# Side-chain swaps in a minibinder against a YwqK family antitoxin

The binder covers a stretch of β-strands and adjoining loops on a toxin-antitoxin system YwqK family antitoxin from Bacteroidota. This surface mixes aromatic rings with small residues, polar groups and lysines. The binder has 65 residues and meets it with two helices and their connecting loop.

Target sequence: MKLRYLTLFFALSLTCSCFAQDRFLESDVVMDHDTMFLKKEMHKITAIVYNKHGDIGYFKNGLREGLHKEWFRNGNLKDEINFKNGLKHGEFRYWDDKGQLLKEGHYVNDSLDGFIKEWYHNGNIKLEVHYKNGKMHGLRTEWYKSGHKWSEQQMENGYVISGKHFYNDGTEITHGNFFKH

Starting binder sequence: MTKEEREQVKAIYAALLVIMGQLRDLEDKFPDGSPESQELIKAENSTLHAISIAFEMVMQIKREE

Computed backbone of the complex, before any changes:
Amino acid sequence: MKLRYLTLFFALSLTCSCFAQDRFLESDVVMDHDTMFLKKEMHKITAIVYNKHGDIGYFKNGLREGLHKEWFRNGNLKDEINFKNGLKHGEFRYWDDKGQLLKEGHYVNDSLDGFIKEWYHNGNIKLEVHYKNGKMHGLRTEWYKSGHKWSEQQMENGYVISGKHFYNDGTEITHGNFFKH
Amino acid sequence: MTKEEREQVKAIYAALLVIMGQLRDLEDKFPDGSPESQELIKAENSTLHAISIAFEMVMQIKREE
């Protein structure tokens, strides 16, 4: 009985706390380098910042934390970027102003890490590449807007180690005897 | 090839990749099948041919090093 009521009270208290989270309009804050301040008093904020399109994101002691958003003037989402302690950390996505996904990937402390994909505005794949410790590593594939590959490269520590190239009709480019004897 | 020629080949390869990226980005701004897109595709194919030659030279350099 008492523990059940304490659990409910604790949950309600947490909900009330979250509901009371400070929120500031974008026009009332200013970014100085990587730190967000309240314009009136130039204090670092711990709050959600929002604009007419929605919540931009959460700041903890002036530093970006969690998912942050930006919009085009028409109200369509422009980007989503995850942050941790003011550094890009986690998934990110970018769109064009018509809602087509253009790029997605992953950061670890401001460094690209894992799978990166890019698309043309027509929705066809443009680039697939892997990153390890901020450098290209593994297969890197690029396409023409038509959907045909133009490049397949094996990467190691940011350097190309082998590759193939293709014309827009899908024909592989070969240089057989040109580089022999 | 001399050391200077090897560095020039690597530099040309890098520059061609930048140009190819710019051509593809510019083409993406035009509707599919537009006259501009069609001419840019021709430019991309020519640039790719140069890229493939420069790439093979870079690979030859790496095999000799």
């Amino acid at each position: 009985m008492k523990l059940r009521y304490l659990t409910l009270f604790f949950a309600l208290s947490l909900t009330c706390s979250c509901f009371a989270q400070d929120r500031f309009l974008e026009s009332d804050v200013v970014m100085d380098h990587d730190t967000m301040f309240l314009k009136k008093e130039m204090h670092k904020i711990t709050a959600i910042v929002y604009n007419k399109h929605g919540d931009i994101g959460y700041f903890k002691n002036g530093l970006r934390e969690g998912l942050h958003k930006e919009w085009f003037r028409n109200g369509n989402l422009k980007d989503e970027i995850n942050f941790k302690n003011g550094l890009k950390h986690g998934e990110f996505r970018y769109w064009d102003d018509k809602g087509q996904l253009l790029k997605e990937g992953h950061y670890v402390n401001d460094s690209l890490d894992g799978f990166i994909k890019e698309w043309y505005h027509n929705g066809n794949i443009k680039l697939e590449v892997h990153y390890k410790n901020g450098k290209m590593h593994g297969l890197r594939t690029e396409w023409y807007k038509s959907g045909h590959k133009w490049s397949e490269q094996q990467m190691e520590n940011g350097y190309v180690i082998s590759g193939k190239h293709f014309y827009n009709d899908g024909t592989e480019i070969t240089h057989g005897n040109f580089f022999k004897h | 090839m001399t050391k200077e020629e090897r560095e020039q080949v690597k530099a040309i390869y890098a520059a061609l990749l930048v140009i190819m990226g710019q051509l593809r980005d510019l083409e993406d701004k035009f509707p599919d099948g537009s006259p501009e897109s069609q001419e840019l595709i021709k430019a991309e194919n020519s640039t790719l041919h140069a890229i493939s030659i420069a790439f093979e030279m870079v690979m030859q350099i790496k095999r000799e090093e």

All structures here are predictions, and each effect comes from comparing computed interfaces, with nothing measured. Every variant is built on, and judged against, the best design up to that point, called the working design.

## 1. p.Leu48Phe

The swap p.Leu48Phe in helix 2 is expected to hurt. The binder's Leu48 rests against target Trp150, His165 and Ile173, whereas the phenylalanine variant cannot be placed reliably. The ring is probably too bulky for this site, and leucine stays.

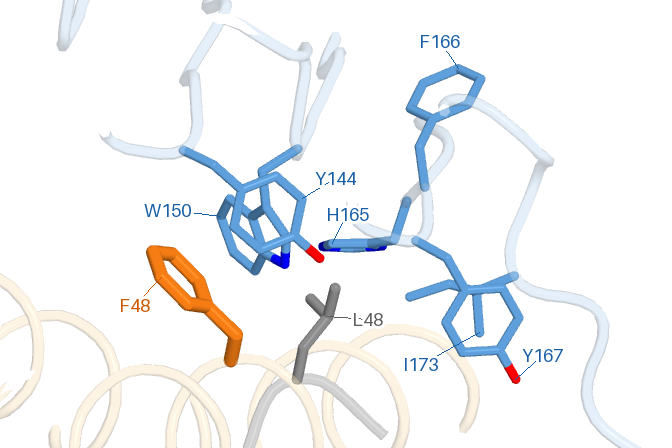
p.Leu48Phe near target Trp150, His165 and Ile173, with the old side chain gray, the new one orange and target residues blue. Throughout, dashed lines are the polar contacts of just the one model drawn; the discussion ignores those that don't recur across predictions.

## 2. p.Glu27Asp/p.Phe30Glu

Together, p.Glu27Asp/p.Phe30Glu are expected to help, and both enter the working design. In helix 1, Asp27 keeps glutamate's contact with target Lys145 and adds a salt bridge and a backbone hydrogen bond. Loop residue 30 bonds to that lysine through its backbone before and after.

Binder Asp28 loses its own bridge to Lys145, and binder Ile51 and Met59 lose packing. A better arrangement of negative charge around the lysine may outweigh this, though neither swap can be credited alone.

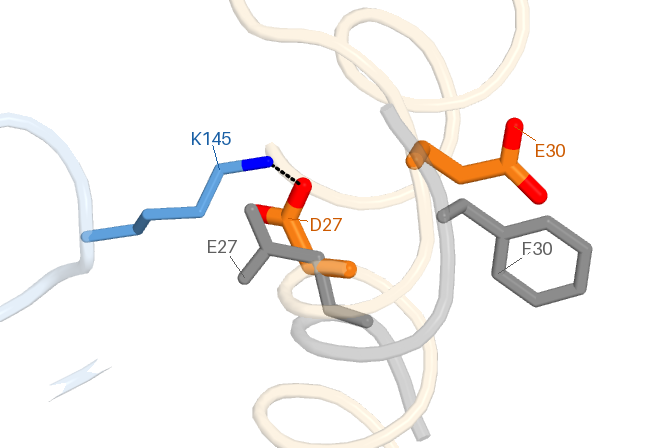
p.Glu27Asp/p.Phe30Glu beside target Lys145.

## 3. p.Asp27Trp/p.Asp28Gln

The helix 1 pair p.Asp27Trp/p.Asp28Gln is expected to hurt badly and is dropped. In the working design, Asp27 pairs with target Lys145, while Asp28 lies against target Tyr120 and hydrogen-bonds to His121. The variant has no dependable placement. Removing two acids near a lysine while adding a large ring is a plausible cause.

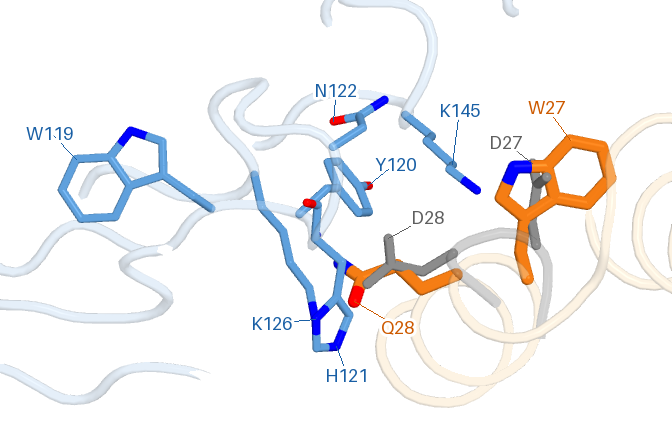
p.Asp27Trp/p.Asp28Gln with target Tyr120, His121 and Lys145.

## 4. p.Arg24Leu

In helix 1, p.Arg24Leu is expected to help and is carried forward. Arginine forms a salt bridge with target Glu142, hydrogen-bonds to Tyr120 and the Lys126 backbone, and leans on Lys126 and Trp150. Leucine instead sits against target Tyr144 and Trp150, and binder Leu17 also reaches Trp150.

Nonpolar contact seems to suit these rings better than the polar network, perhaps because partly burying a charge is costly.

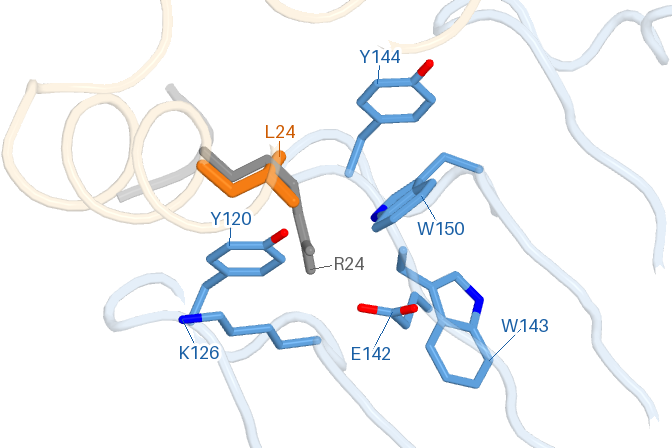
p.Arg24Leu among target Tyr120, Lys126, Glu142, Tyr144 and Trp150.

## 5. p.Met20Tyr/p.Phe55Asn

Combining p.Met20Tyr/p.Phe55Asn is expected to hurt a great deal, so neither is kept. Met20 in helix 1 contacts target Tyr144 and Trp150, and Phe55 in helix 2 covers target Val160, Ser162, Gly163 and His165. With both replaced, the binder's position becomes uncertain. Crowding by tyrosine, lost nonpolar surface at position 55, or both could be responsible.

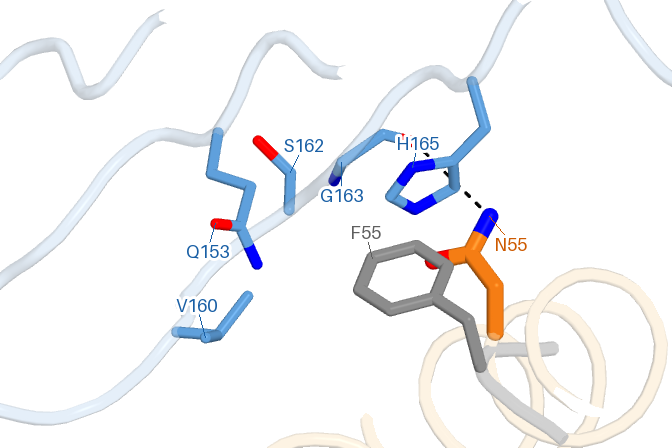
p.Phe55Asn over target Val160, Ser162, Gly163 and His165.

## 6. p.Tyr13Phe/p.Lys62Asp

The variant p.Tyr13Phe/p.Lys62Asp is expected to hurt and is set aside. Without its hydroxyl, residue 13 in helix 1 loses a hydrogen bond to target Gln153. Residue 62, late in helix 2, only grazes target Val160 in either form.

Helix 2 gains some packing elsewhere, but its Asn45 loses hydrogen bonds to target Tyr144 and the Asn168 backbone. The missing polar bonds may explain the decline, although the swaps are not tested separately.

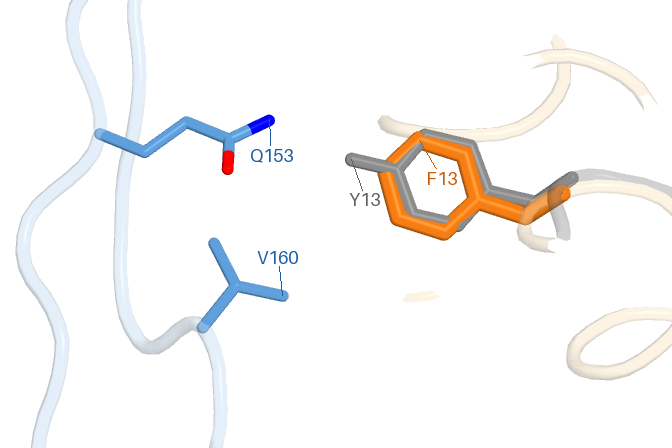
p.Tyr13Phe near target Gln153 and Val160.

## 7. p.Asp32Tyr/p.Lys62Leu

Introducing p.Asp32Tyr/p.Lys62Leu is expected to hurt, leaving the working design unchanged. The binder's loop residue Asp32 hydrogen-bonds to target Asn122 and forms a salt bridge with Lys145, whereas tyrosine merely brushes the lysine. Residue 62 remains at the fringe of target Val160, and binder Asn45 again loses its bonds to target Tyr144 and Asn168. Losing the loop's acid is a likely contributor.

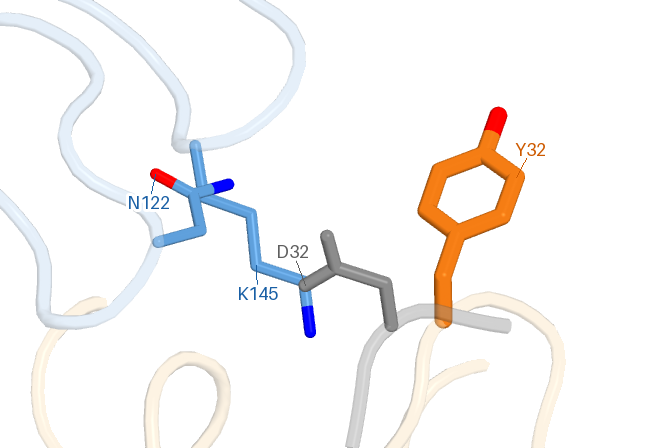
p.Asp32Tyr beside target Asn122 and Lys145.

## 8. p.Asp27Gly/p.Ile51Lys

The swaps p.Asp27Gly/p.Ile51Lys are expected to hurt severely and are discarded. Asp27 bridges to target Lys145, and Ile51 in helix 2 lightly contacts target Trp150 and His165. No trustworthy arrangement emerges for the variant. Glycine removes the acid and may loosen helix 1, while lysine would bring a charge close to the aromatic patch.

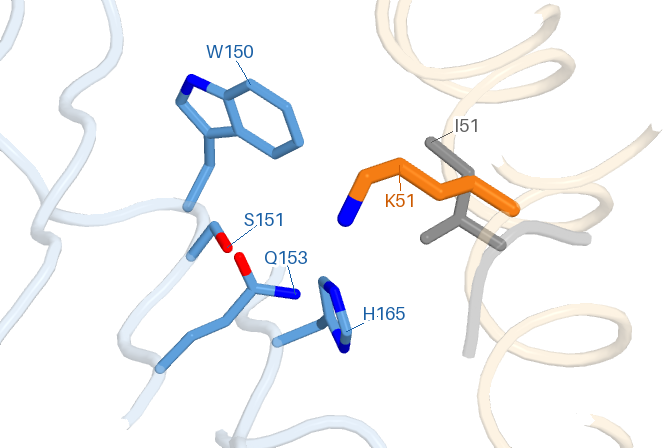
p.Ile51Lys near target Trp150, Gln153 and His165.

## 9. p.Phe55His

On its own, p.Phe55His is expected to hurt. Histidine keeps contact with target His165 and adds a hydrogen bond to the Gly163 backbone, but gives up phenylalanine's packing across Val160, Ser162 and Gly163. These small residues appear to favor a broad nonpolar ring over an extra polar bond, and Phe55 stays.

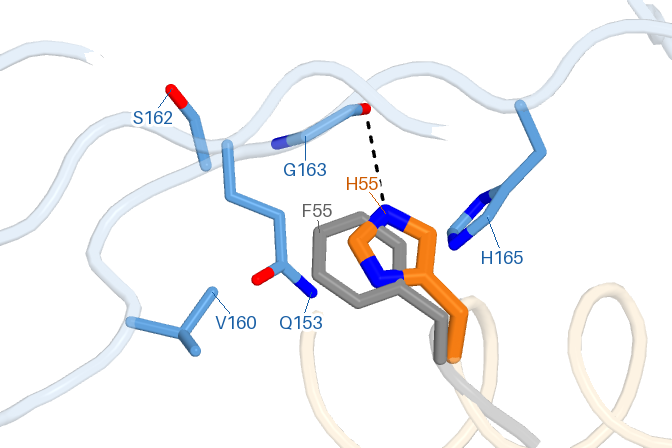
p.Phe55His over target Val160, Ser162, Gly163 and His165.

## 10. p.Met59Tyr

Toward the end of helix 2, p.Met59Tyr is expected to hurt and is not adopted. Methionine skims target Val160, Ile161 and Ser162, while tyrosine settles against Val160 and packing increases in the middle of the helix. However, binder Ile41 and Asn45 lose contacts with target Asn168, and Asn45 also loses its bond to Tyr144. Closer contact at one end of the helix may come at the other's expense.

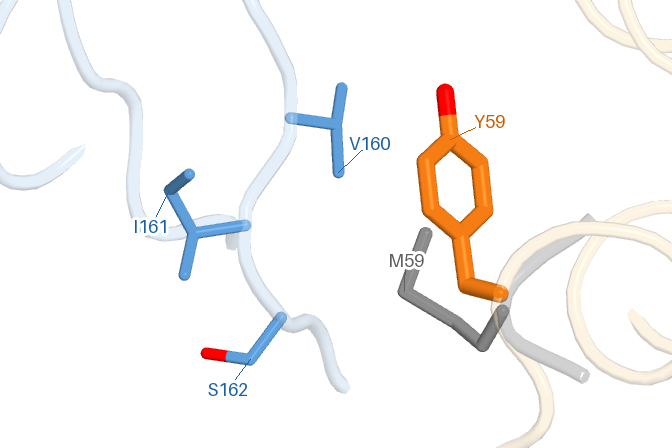
p.Met59Tyr alongside target Val160, Ile161 and Ser162.

## 11. p.Ile51Ser/p.Lys62Leu

The pairing p.Ile51Ser/p.Lys62Leu is expected to hurt, and the working design stands. Isoleucine's light touch on target Trp150 and His165 gives way to a serine with no consistent contact, while residue 62 stays marginal to target Val160. Lost nonpolar surface at position 51 may matter, but such small contact changes do not clearly explain the result.

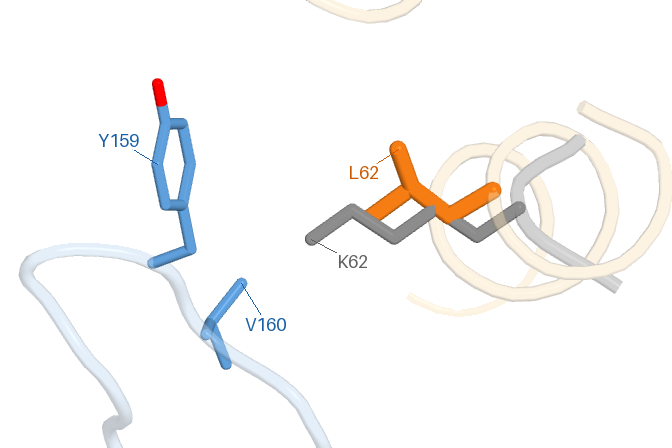
p.Lys62Leu near target Tyr159 and Val160.

## 12. p.Leu48Val

The single swap p.Leu48Val is expected to help greatly and joins the working design. Both side chains contact target Trp150, His165 and Ile173, but valine trades Tyr144 and Phe166 for Tyr167. Binder Ile51 now rests against Trp150, although binder Leu17 loses that contact and Asn45 loses its bond to target Tyr144.

Alongside the phenylalanine result, this suggests a tight site where a smaller side chain lets helix 2 seat better.

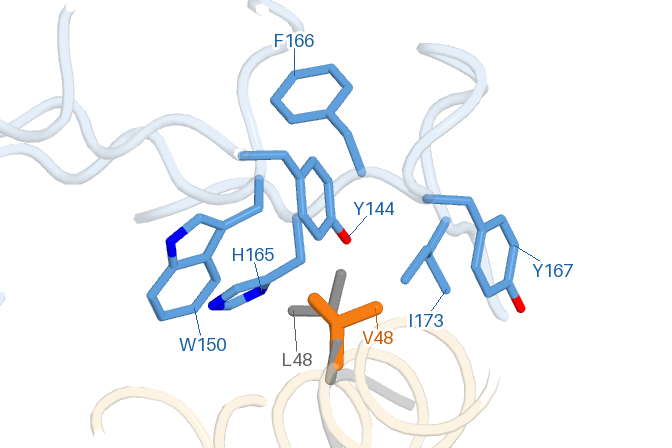
p.Leu48Val among target Tyr144, Trp150, His165, Phe166, Tyr167 and Ile173.

## 13. p.Asp27Glu

The reversal p.Asp27Glu is expected to make little difference, so Asp27 remains. Glutamate keeps the backbone hydrogen bond to target Lys145 and lies against it without the salt bridge. Some other contacts also lapse, including the bond from binder Asp32 to target Asn122. The bridge at position 27 thus seems dispensable here. Glu30 may have contributed to variant 2's gain, but the background has since changed.

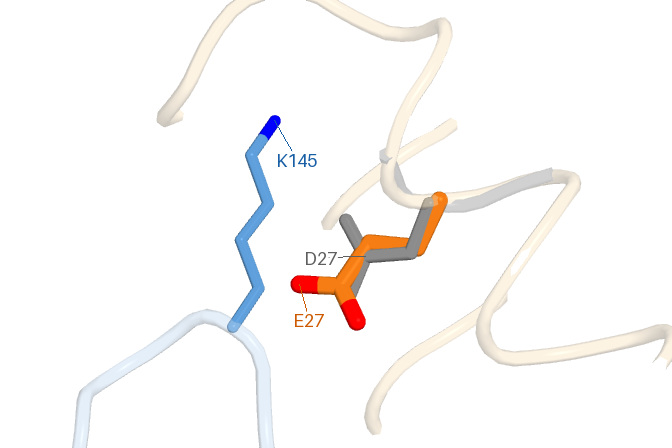
p.Asp27Glu beside target Lys145.

## 14. p.Pro31Gln/p.Asn45Phe

Making p.Pro31Gln/p.Asn45Phe is expected to hurt sharply, and both are left out. Pro31 in the binder's loop has only glancing contact with target Lys145, while Asn45 lies against target Tyr167 and hydrogen-bonds to the Asn168 backbone. The variant cannot be positioned with confidence. Phenylalanine's side chain cannot make that bond and may crowd the site, and losing proline could also reshape the loop.

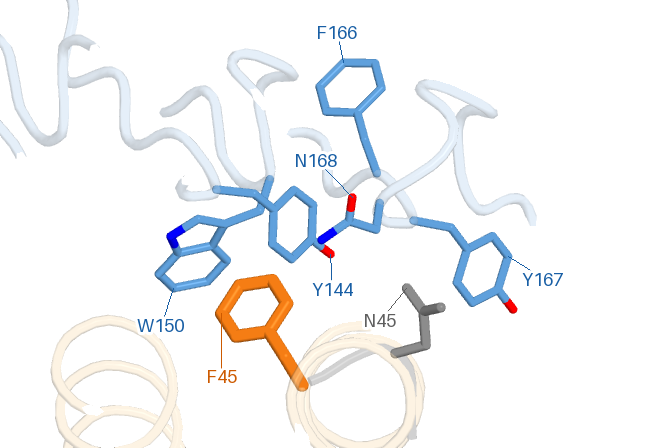
p.Asn45Phe, with the variant laid onto the earlier design's pose, near target Tyr144, Tyr167 and Asn168.

## 15. p.Ile41Glu/p.Glu44Gly

Early in helix 2, p.Ile41Glu/p.Glu44Gly is expected to be roughly neutral and is not carried forward. Ile41's packing against target Asn168 fades, as do Glu44's hydrogen bond to Asn168 and its packing against Tyr144. Meanwhile, binder Asp27 and His49 gain packing with target Lys145 and Tyr167, respectively. Either these gains compensate or the original contacts contribute little.

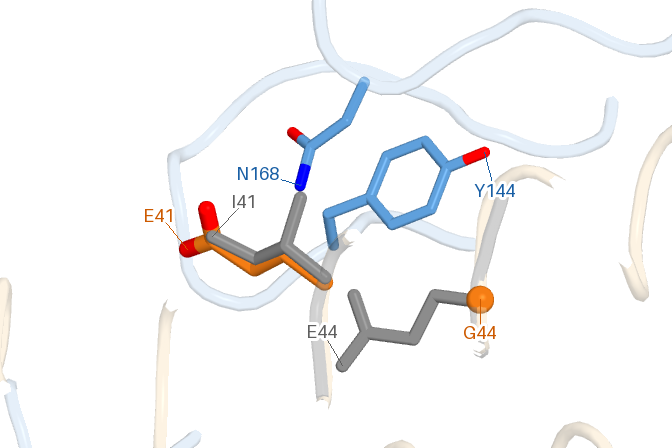
p.Ile41Glu/p.Glu44Gly near target Tyr144 and Asn168.

## The resulting design

The best design overall is variant 12, which carries p.Arg24Leu/p.Glu27Asp/p.Phe30Glu/p.Leu48Val relative to the start. Its interface is predicted with confidence and is expected to be far better than the starting one.

Final binder sequence: MTKEEREQVKAIYAALLVIMGQLLDLDDKEPDGSPESQELIKAENSTVHAISIAFEMVMQIKREE

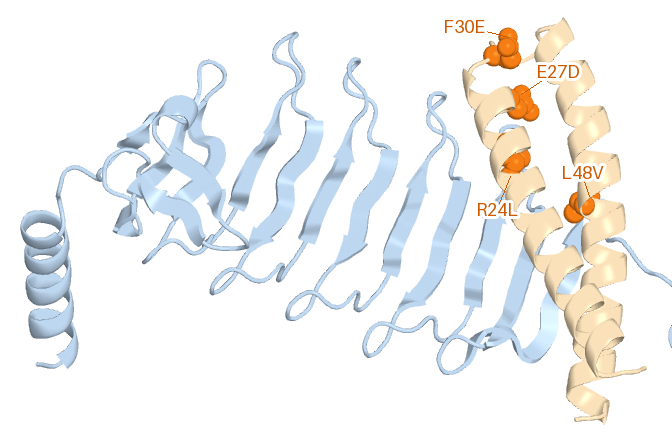
The whole final complex, with the target pale blue, the binder pale orange and side chains that differ from the start as orange spheres.

## What the target wants from a binder

The predictions favor moderately sized nonpolar side chains around target Trp150 and its neighbors Tyr144 and His165, supplied by binder Met20, Leu24, Val48 and Ile51. Single swaps give the clearest evidence: leucine beats arginine at 24, and at 48 valine beats leucine, which beats phenylalanine. At binder position 55, over target Val160 to Gly163, phenylalanine is preferred to histidine.

Around this core, the predictions favor an acidic stretch at binder positions 27, 28, 30 and 32, facing target Lys145, His121 and Asn122, with either acid acceptable at 27. They also support keeping binder Tyr13 and Asn45 as hydrogen-bond partners for target Gln153 and Asn168. Most of this polar evidence comes from paired swaps and is less certain.

Binder positions 41 and 44 appear tolerant. The changes to avoid are a large ring at 48, tyrosine at 59 and, more tentatively, new aromatic rings at 20 or 45, polar or charged residues at 51, and removal of the acids around target Lys145.